The target was a bacterial translation initiation inhibitor.

Target sequence: MTAALSQPIPQGDYIPARRAGALIFTSGMTPRREGVLQFTGPVRRDQPLEEQREAVRLACENALAAARGLLAEGESLSLILSLTVYVAAEPGFEAHSKLADFASARLREELGPAGIGARAAVGVATLPGNAPVEIQLIASV

Starting binder sequence: SSLSEAEKERKRQEARAGAEAALAQHEPLFEMKRTGSAQNVELDVSEPEFRQLLETFKQEQLAKIN

In silico complex, binder last:
């Protein structure tokens, strides 16, 4: 049984996603559950990457949920055209792409090969709420 | 096709606008990479590859309308 994805709750004056034709653009999603951030603090340089797996997956699931919320009856997501993973990490952290792989794995679970699209992993100084990661994506219908 | 010509043109405009918006959203990342400020930006496709991906998708959407 596949777990249901809960709709993300906006944390400001924005919407979770917007549709333009066959494309759905999500807002940046942090690893929240029912509006509450589940992980805080920057990714530490000396921390095993696996300790951030659930934060990255949750942010990704929130982006997927936002995209699915704009589907009309009978529609499904077809492709993830673009995935952007923002990482707030301590200076000297160099494994942004490996953290992003946890999101790509989650998208592959959802859509198979169609879940693997263009990707950027981006280091940033801080993220909202002191989140360690933030994810936005562009999906096609 | 059951769409009017006005509806077809609106959908064409939406397809073009969507592709342009996707490209515009990524332009800062490509600029950071081009200027050498991209030590913290890892791209798995080049800028030309991404532009081609969007162009191909746009043309497929336009073809469905015509």
């Amino acid at each position: 049984m596949t777990a249901a994805l809960s709709q993300p709750i906006p944390q400001g004056d924005y919407i979770p996603a917007r549709r333009a034709g066959a494309l759905i653009f999500t807002s940046g999603m942090t690893p929240r559950r029912e509006g509450v951030l589940q992980f805080t603090g920057p990714v530490r340089r000396d921390q095993p990457l696996e300790e951030q797996r659930e934060a990255v997956r949750l942010a990704c699931e929130n982006a997927l949920a936002a995209a699915r919320g704009l589907l009309a009856e009978g529609e499904s997501l077809s492709l993830i055209l673009s995935l952007t993973v923002y990482v707030a990490a301590e200076p000297g952290f160099e494994a942004h792409s490996k953290l992003a792989d946890f999101a790509s794995a989650r998208l592959r679970e959802e859509l198979g090969p169609a879940g693997i699209g263009a990707r950027a992993a981006v280091g940033v100084a801080t993220l909202p709420g002191n989140a360690p990661v933030e994810i936005q994506l562009i999906a096609s219908v | 096709s059951s769409l009017s010509e006005a509806e077809k043109e609106r959908k064409r405009q939406e397809a073009r606008a969507g592709a342009e918006a996707a490209l515009a959203q990524h332009e800062p990342l490509f600029e950071m990479k081009r200027t050498g400020s991209a030590q913290n930006v890892e791209l798995d496709v080049s800028e030309p590859e991404f532009r081609q991906l969007l162009e191909t998708f746009k043309q497929e959407q336009l073809a469905k309308i015509n």

All structures and binding effects described here were predicted by computation rather than measured in the laboratory.

The first step, D44S, was predicted to stabilize the complex greatly and was carried forward. In a binder loop, D44 had rested against target A118 and R119 and hydrogen-bonded to the R119 backbone. Serine kept the interactions with R119 but lost the packing against A118. These contacts did not explain the gain, although a small, neutral side chain may be easier to bury than a carboxylate.

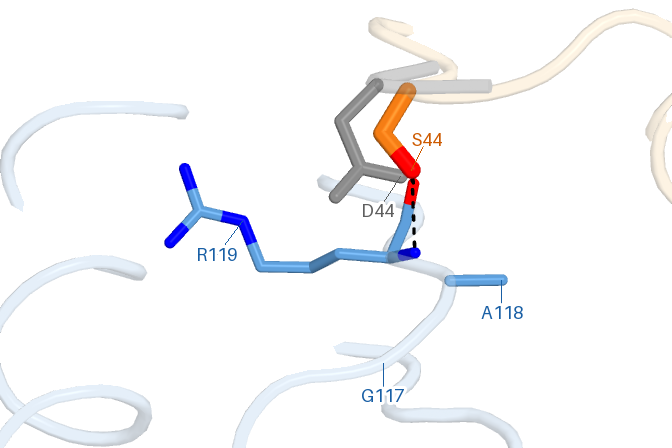
D44S beside target G117, A118 and R119, with the old side chain in gray, the new one in orange and target residues in blue. In every panel, a dashed line is a polar contact in that particular model; the discussion ignores those that don't recur across predictions.

With A19G, predicted binding was far weaker, and the incumbent stayed. A19, in the binder's first helix, had only grazed target L23, and the variant could not be placed reliably on the target. Glycine's flexibility may have weakened the helix.

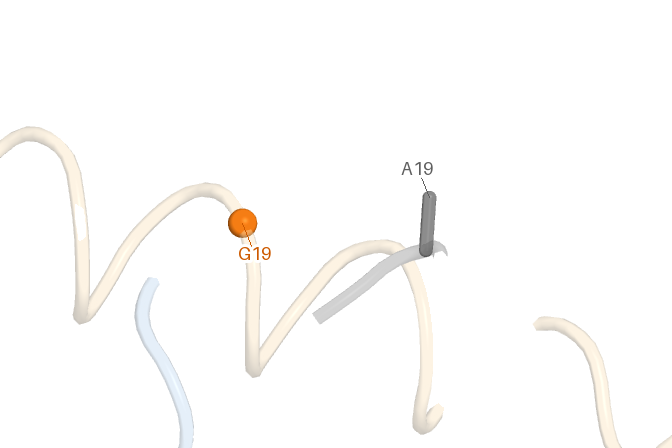
A19G, with the variant laid onto the incumbent's pose and no target residue near enough to draw.

F50H underperformed badly in silico and was dropped. F50, in the binder's second helix, had packed against target A118. Histidine only brushed target S82 and A118, and binder V45 also lost its packing against A118. This patch probably favored a nonpolar ring over a smaller, polar one.

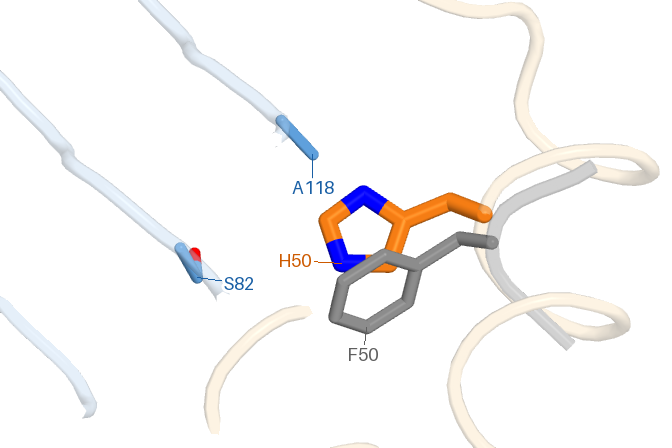
F50H with target S82 and A118.

N40Y was predicted to improve binding and joined D44S in the incumbent. On the binder's strand, tyrosine preserved the backbone hydrogen bond that asparagine had made to target G123 and added packing against target H96 and A121. The surface covered by the ring apparently outweighed packing lost elsewhere, between binder V41 and target V122 and between binder F57 and target L81.

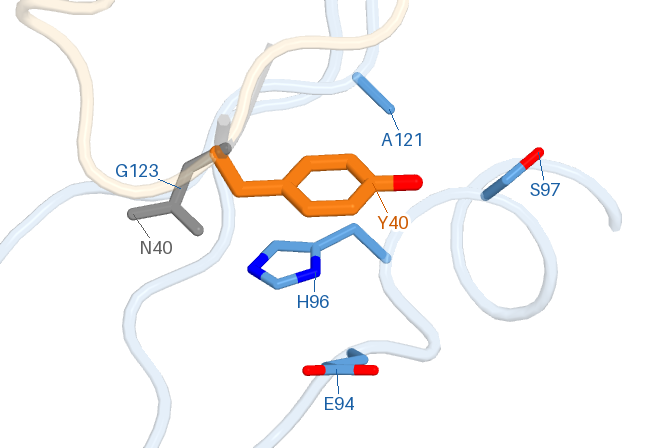
N40Y with target H96, S97, A121 and G123.

L29Y was predicted to destabilize the complex severely and was not kept. From the binder's first helix, L29 had lightly touched target T84, Y86, A120 and V122. Tyrosine packed against all of them and hydrogen-bonded to Y86, while binder F57 regained target L81. The richer contacts did not account for the result; fitting a bulky ring and its hydroxyl here may have carried a larger cost.

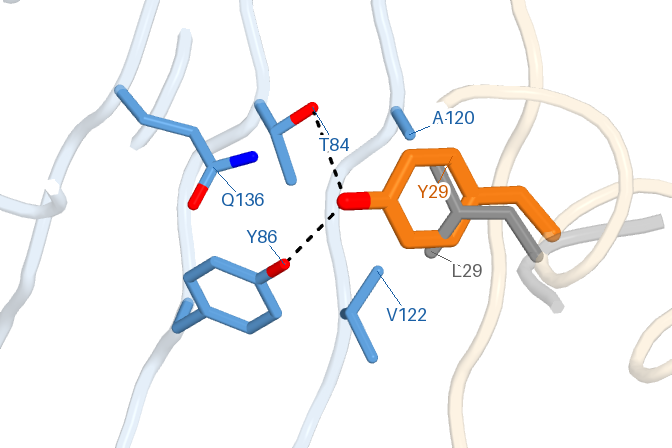
L29Y with target T84, Y86, A120 and V122.

At the same position, L29D was far inferior by the score, so leucine remained. Aspartate made only marginal contact with target T84, A120 and V122. Binder Q25 gained packing against target I138, as did binder H26 and F50 against target S82, while binder Q61 lost target A22. A charge was probably costly on this largely nonpolar surface. Together, the two variants suggested a preference for a medium-sized aliphatic side chain.

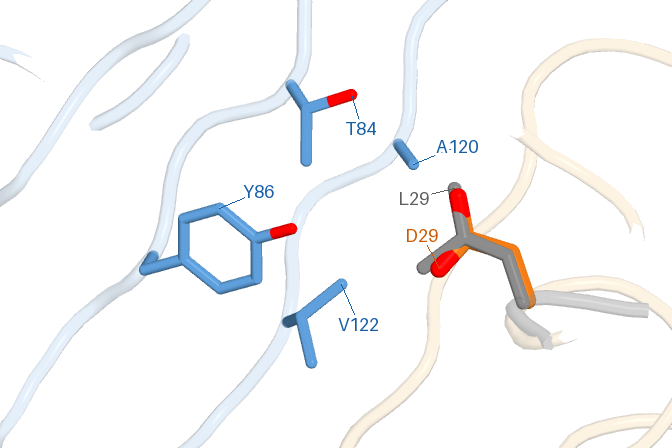
L29D with target T84, Y86, A120 and V122.

Y40W was predicted to impair binding sharply, and the incumbent kept its tyrosine. That strand residue had lain against target H96 and A121 while pairing with the G123 backbone. No dependable binding geometry emerged for tryptophan, so the cause was uncertain, but a site that accommodated a single ring may have lacked room for a fused one.

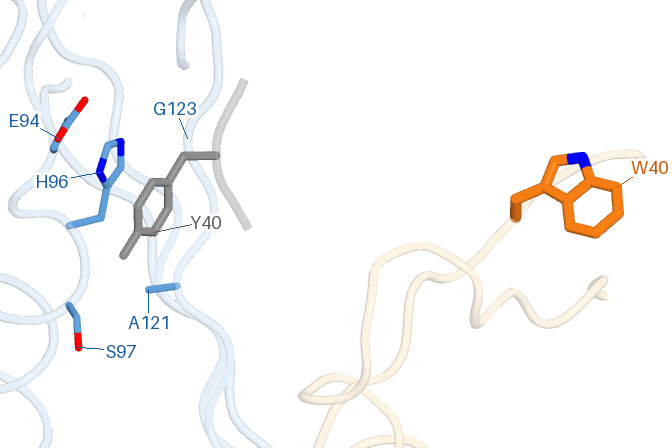
Y40W laid onto the incumbent's pose, with target H96, S97, A121 and G123.

G18A left predicted binding essentially unchanged and was not adopted. In the binder's first helix, glycine had skimmed target A20, L23 and F25. The added methyl group packed against A20 and L23, without evident benefit.

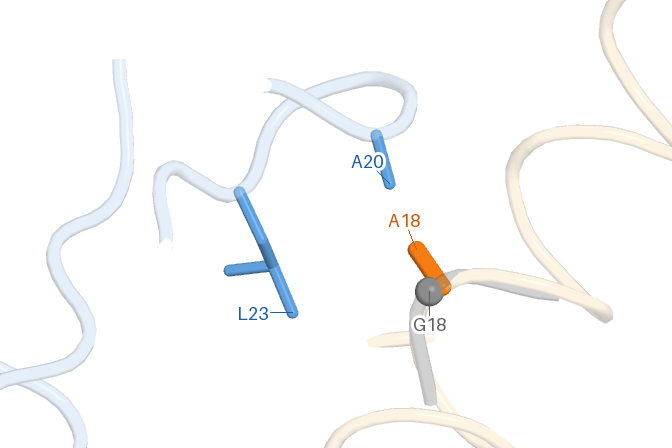
G18A with target A20 and L23.

H26W outperformed the incumbent in silico and was retained alongside N40Y/D44S. H26, in the binder's first helix, had hydrogen-bonded to target S82. Tryptophan kept such a bond and also packed against target S82, A118, R119 and A120, while binder Q25 gained contact with target I138. The indole probably suited this site because it combines a hydrogen-bond donor with a broad face that can cover small residues on the target's strands.

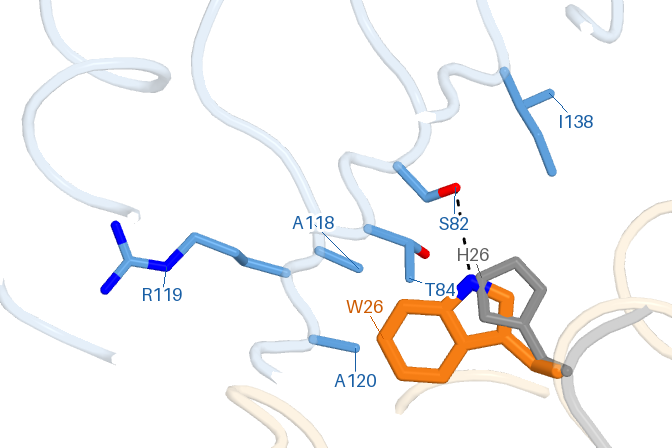
H26W with target S82, A118, R119, A120 and I138.

Q25N was about equal to the new incumbent by the score and was set aside. Either amide side chain reached target I138 from the binder's first helix, which may explain the tolerance. Added packing of binder L29 against target T84 and A120 brought no clear advantage.

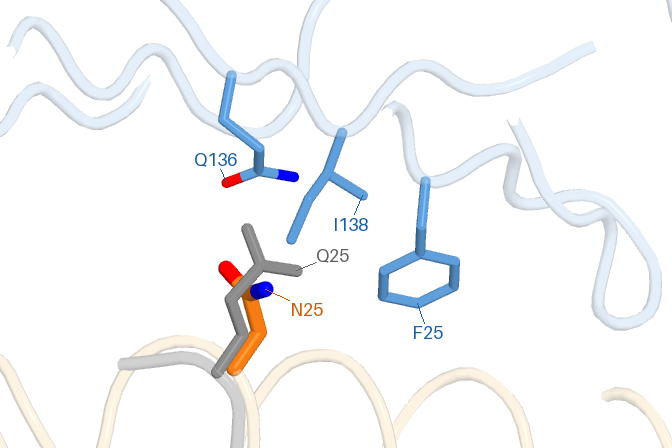
Q25N with target F25, Q136 and I138.

Predicted binding was weaker with A22L, which was discarded. Binder A22, in the first helix, had sat against target F25, whereas leucine also reached target L23, L81 and I138. Binder Q25, L29 and F57 gained packing against target F25, A120 and L81, respectively, but binder L53 and L54 lost theirs against L81. The larger side chain may have crowded part of the second helix away from the target.

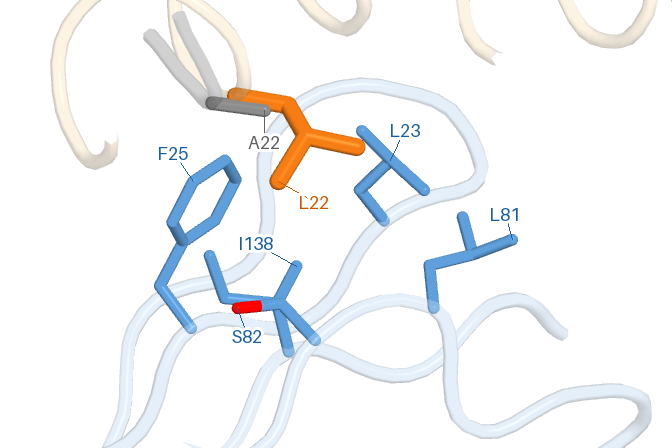
A22L with target L23, F25, L81 and I138.

G18A, now tested with W26 present, again performed on a par with the incumbent in silico, and glycine stayed. As before, alanine turned glancing contacts with target A20 and L23 into closer packing, suggesting that filling this space mattered little in either background.

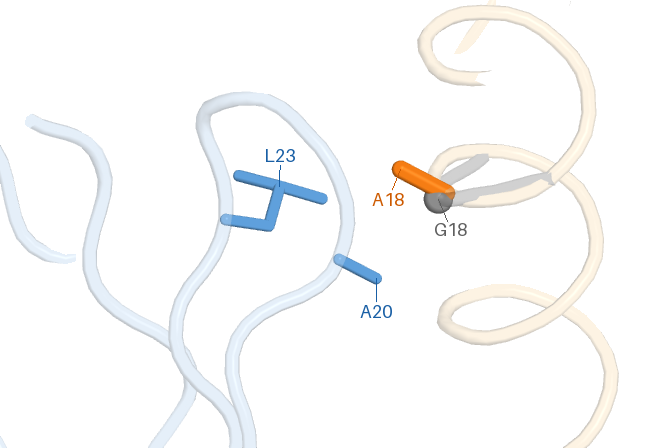
G18A beside target A20 and L23.

V41L was predicted to have little effect on the stability of the complex and was not carried forward. On the binder's strand, valine had scarcely reached target A121, and leucine made similarly faint contact with A121 and V122. Neither side chain appeared to contribute much.

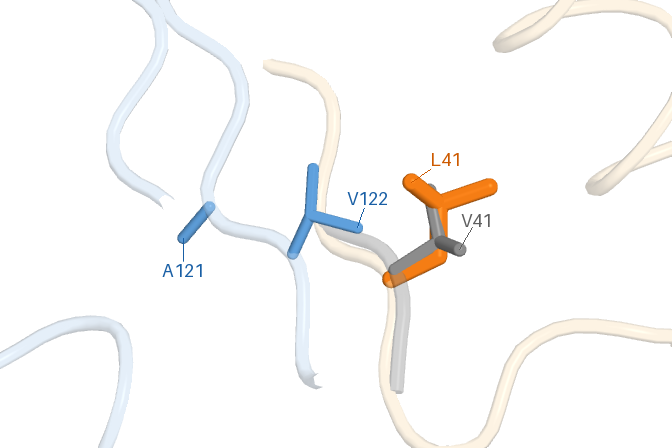
V41L with target A121 and V122.

The step testing E14I was roughly neutral by the score, leaving the incumbent in place. E14, in the binder's first helix, had brushed target A20 and G21, while isoleucine settled against A20. That small hydrophobic contact was perhaps too peripheral to matter.

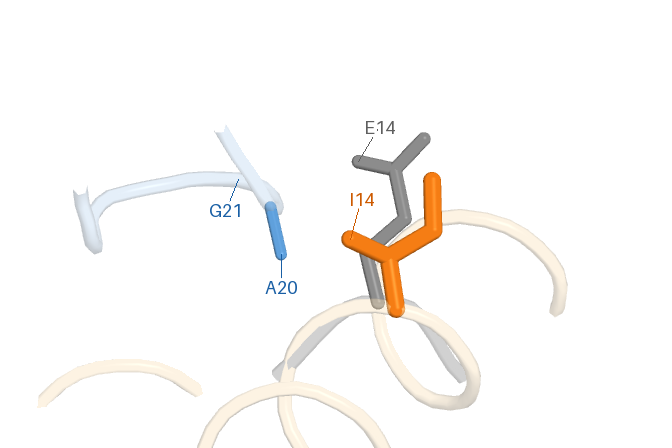
E14I with target A20 and G21.

E42D made no appreciable difference to predicted binding, and glutamate was kept. Both residues hydrogen-bonded to target S97 from the binder's strand and paired backbones with target A121, so the shorter acid seemed able to fill the same role. The variant also gained a hydrogen bond between binder Y40 and target S97.

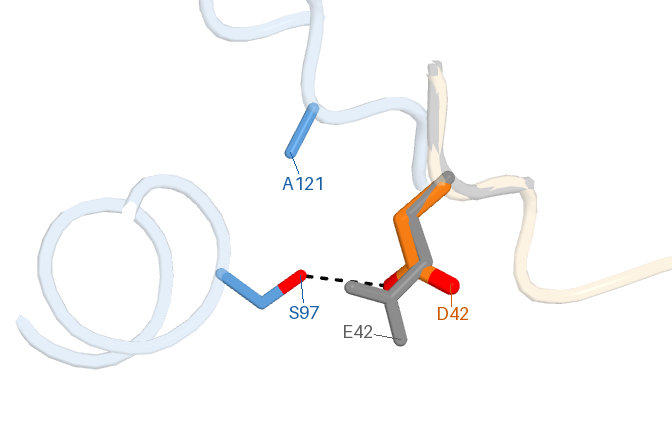
E42D with target S97 and A121.

L23I roughly matched the incumbent in silico and was not retained. Neither side chain at this position in the binder's first helix made lasting contact with the target. Elsewhere, binder F57 gained packing against target A22 and L81 while binder L53 and L54 lost L81, changes that may have offset each other.

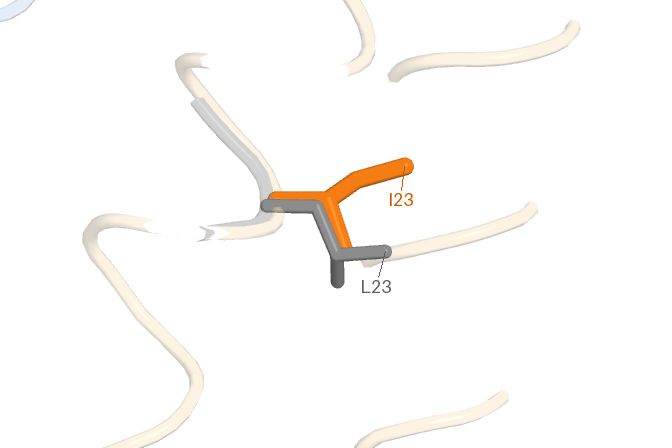
L23I, with no target residue near enough to draw.

F57Y was predicted neither to improve nor to impair binding noticeably, and phenylalanine remained. From the binder's second helix, F57 had packed against target L23 and S140. Tyrosine kept L23, exchanged S140 for target A22 and hydrogen-bonded to the A22 backbone. Any benefit may have been cancelled as binder L53 and L54 lost their packing against target L81.

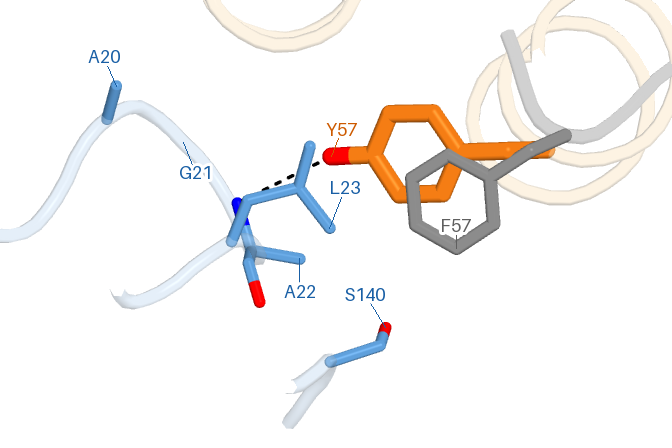
F57Y with target A22, L23 and S140.

The highest-ranked design in the series carried the substitutions H26W/N40Y/D44S. Its predicted binding was far stronger than that of the starting design, and its interface was modelled with confidence.

Final binder sequence: SSLSEAEKERKRQEARAGAEAALAQWEPLFEMKRTGSAQYVELSVSEPEFRQLLETFKQEQLAKIN

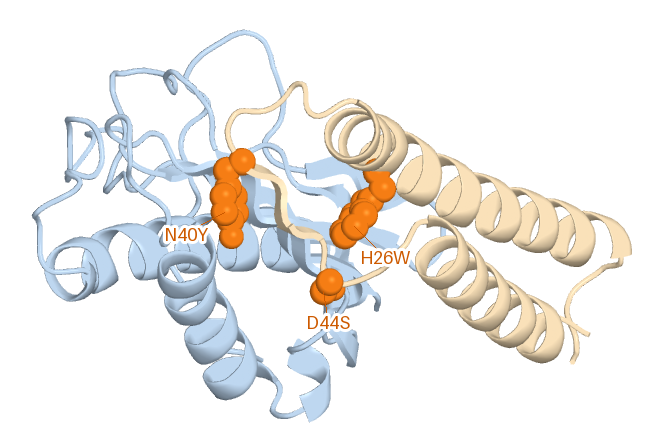
The whole final complex, with the target in pale blue, the binder in pale orange and the H26W/N40Y/D44S side chains as orange spheres.

Overall, the predictions favored a binder whose strand and adjoining loop paired backbones with target G123, A121 and R119 through positions 40, 42 and 44. The preferred side chains were tyrosine at 40, against target H96 and A121, either acidic residue at 42, bonded to target S97, and a small, neutral serine at 44. Binder L43 and V45 added nonpolar packing against target A120 and A118.

In the binder's first helix, the predictions favored tryptophan at 26, bonded to target S82 and covering A118 to A120, together with leucine at 29 and a small alanine at 22. That alanine and binder A21 lay against target F25, and either amide at binder position 25 reached target I138. The second helix supplied hydrophobic side chains: F50 against target A118, L53 and L54 against target L81, and an aromatic ring at 57 against target L23.

The predictions disfavored glycine at binder position 19, leucine at 22, tyrosine or aspartate at 29, tryptophan at 40 and histidine at 50. The substitutions tested at 14, 18, 23 and 41 were tolerated without gain, and extra contacts alone were a poor guide to stronger predicted binding.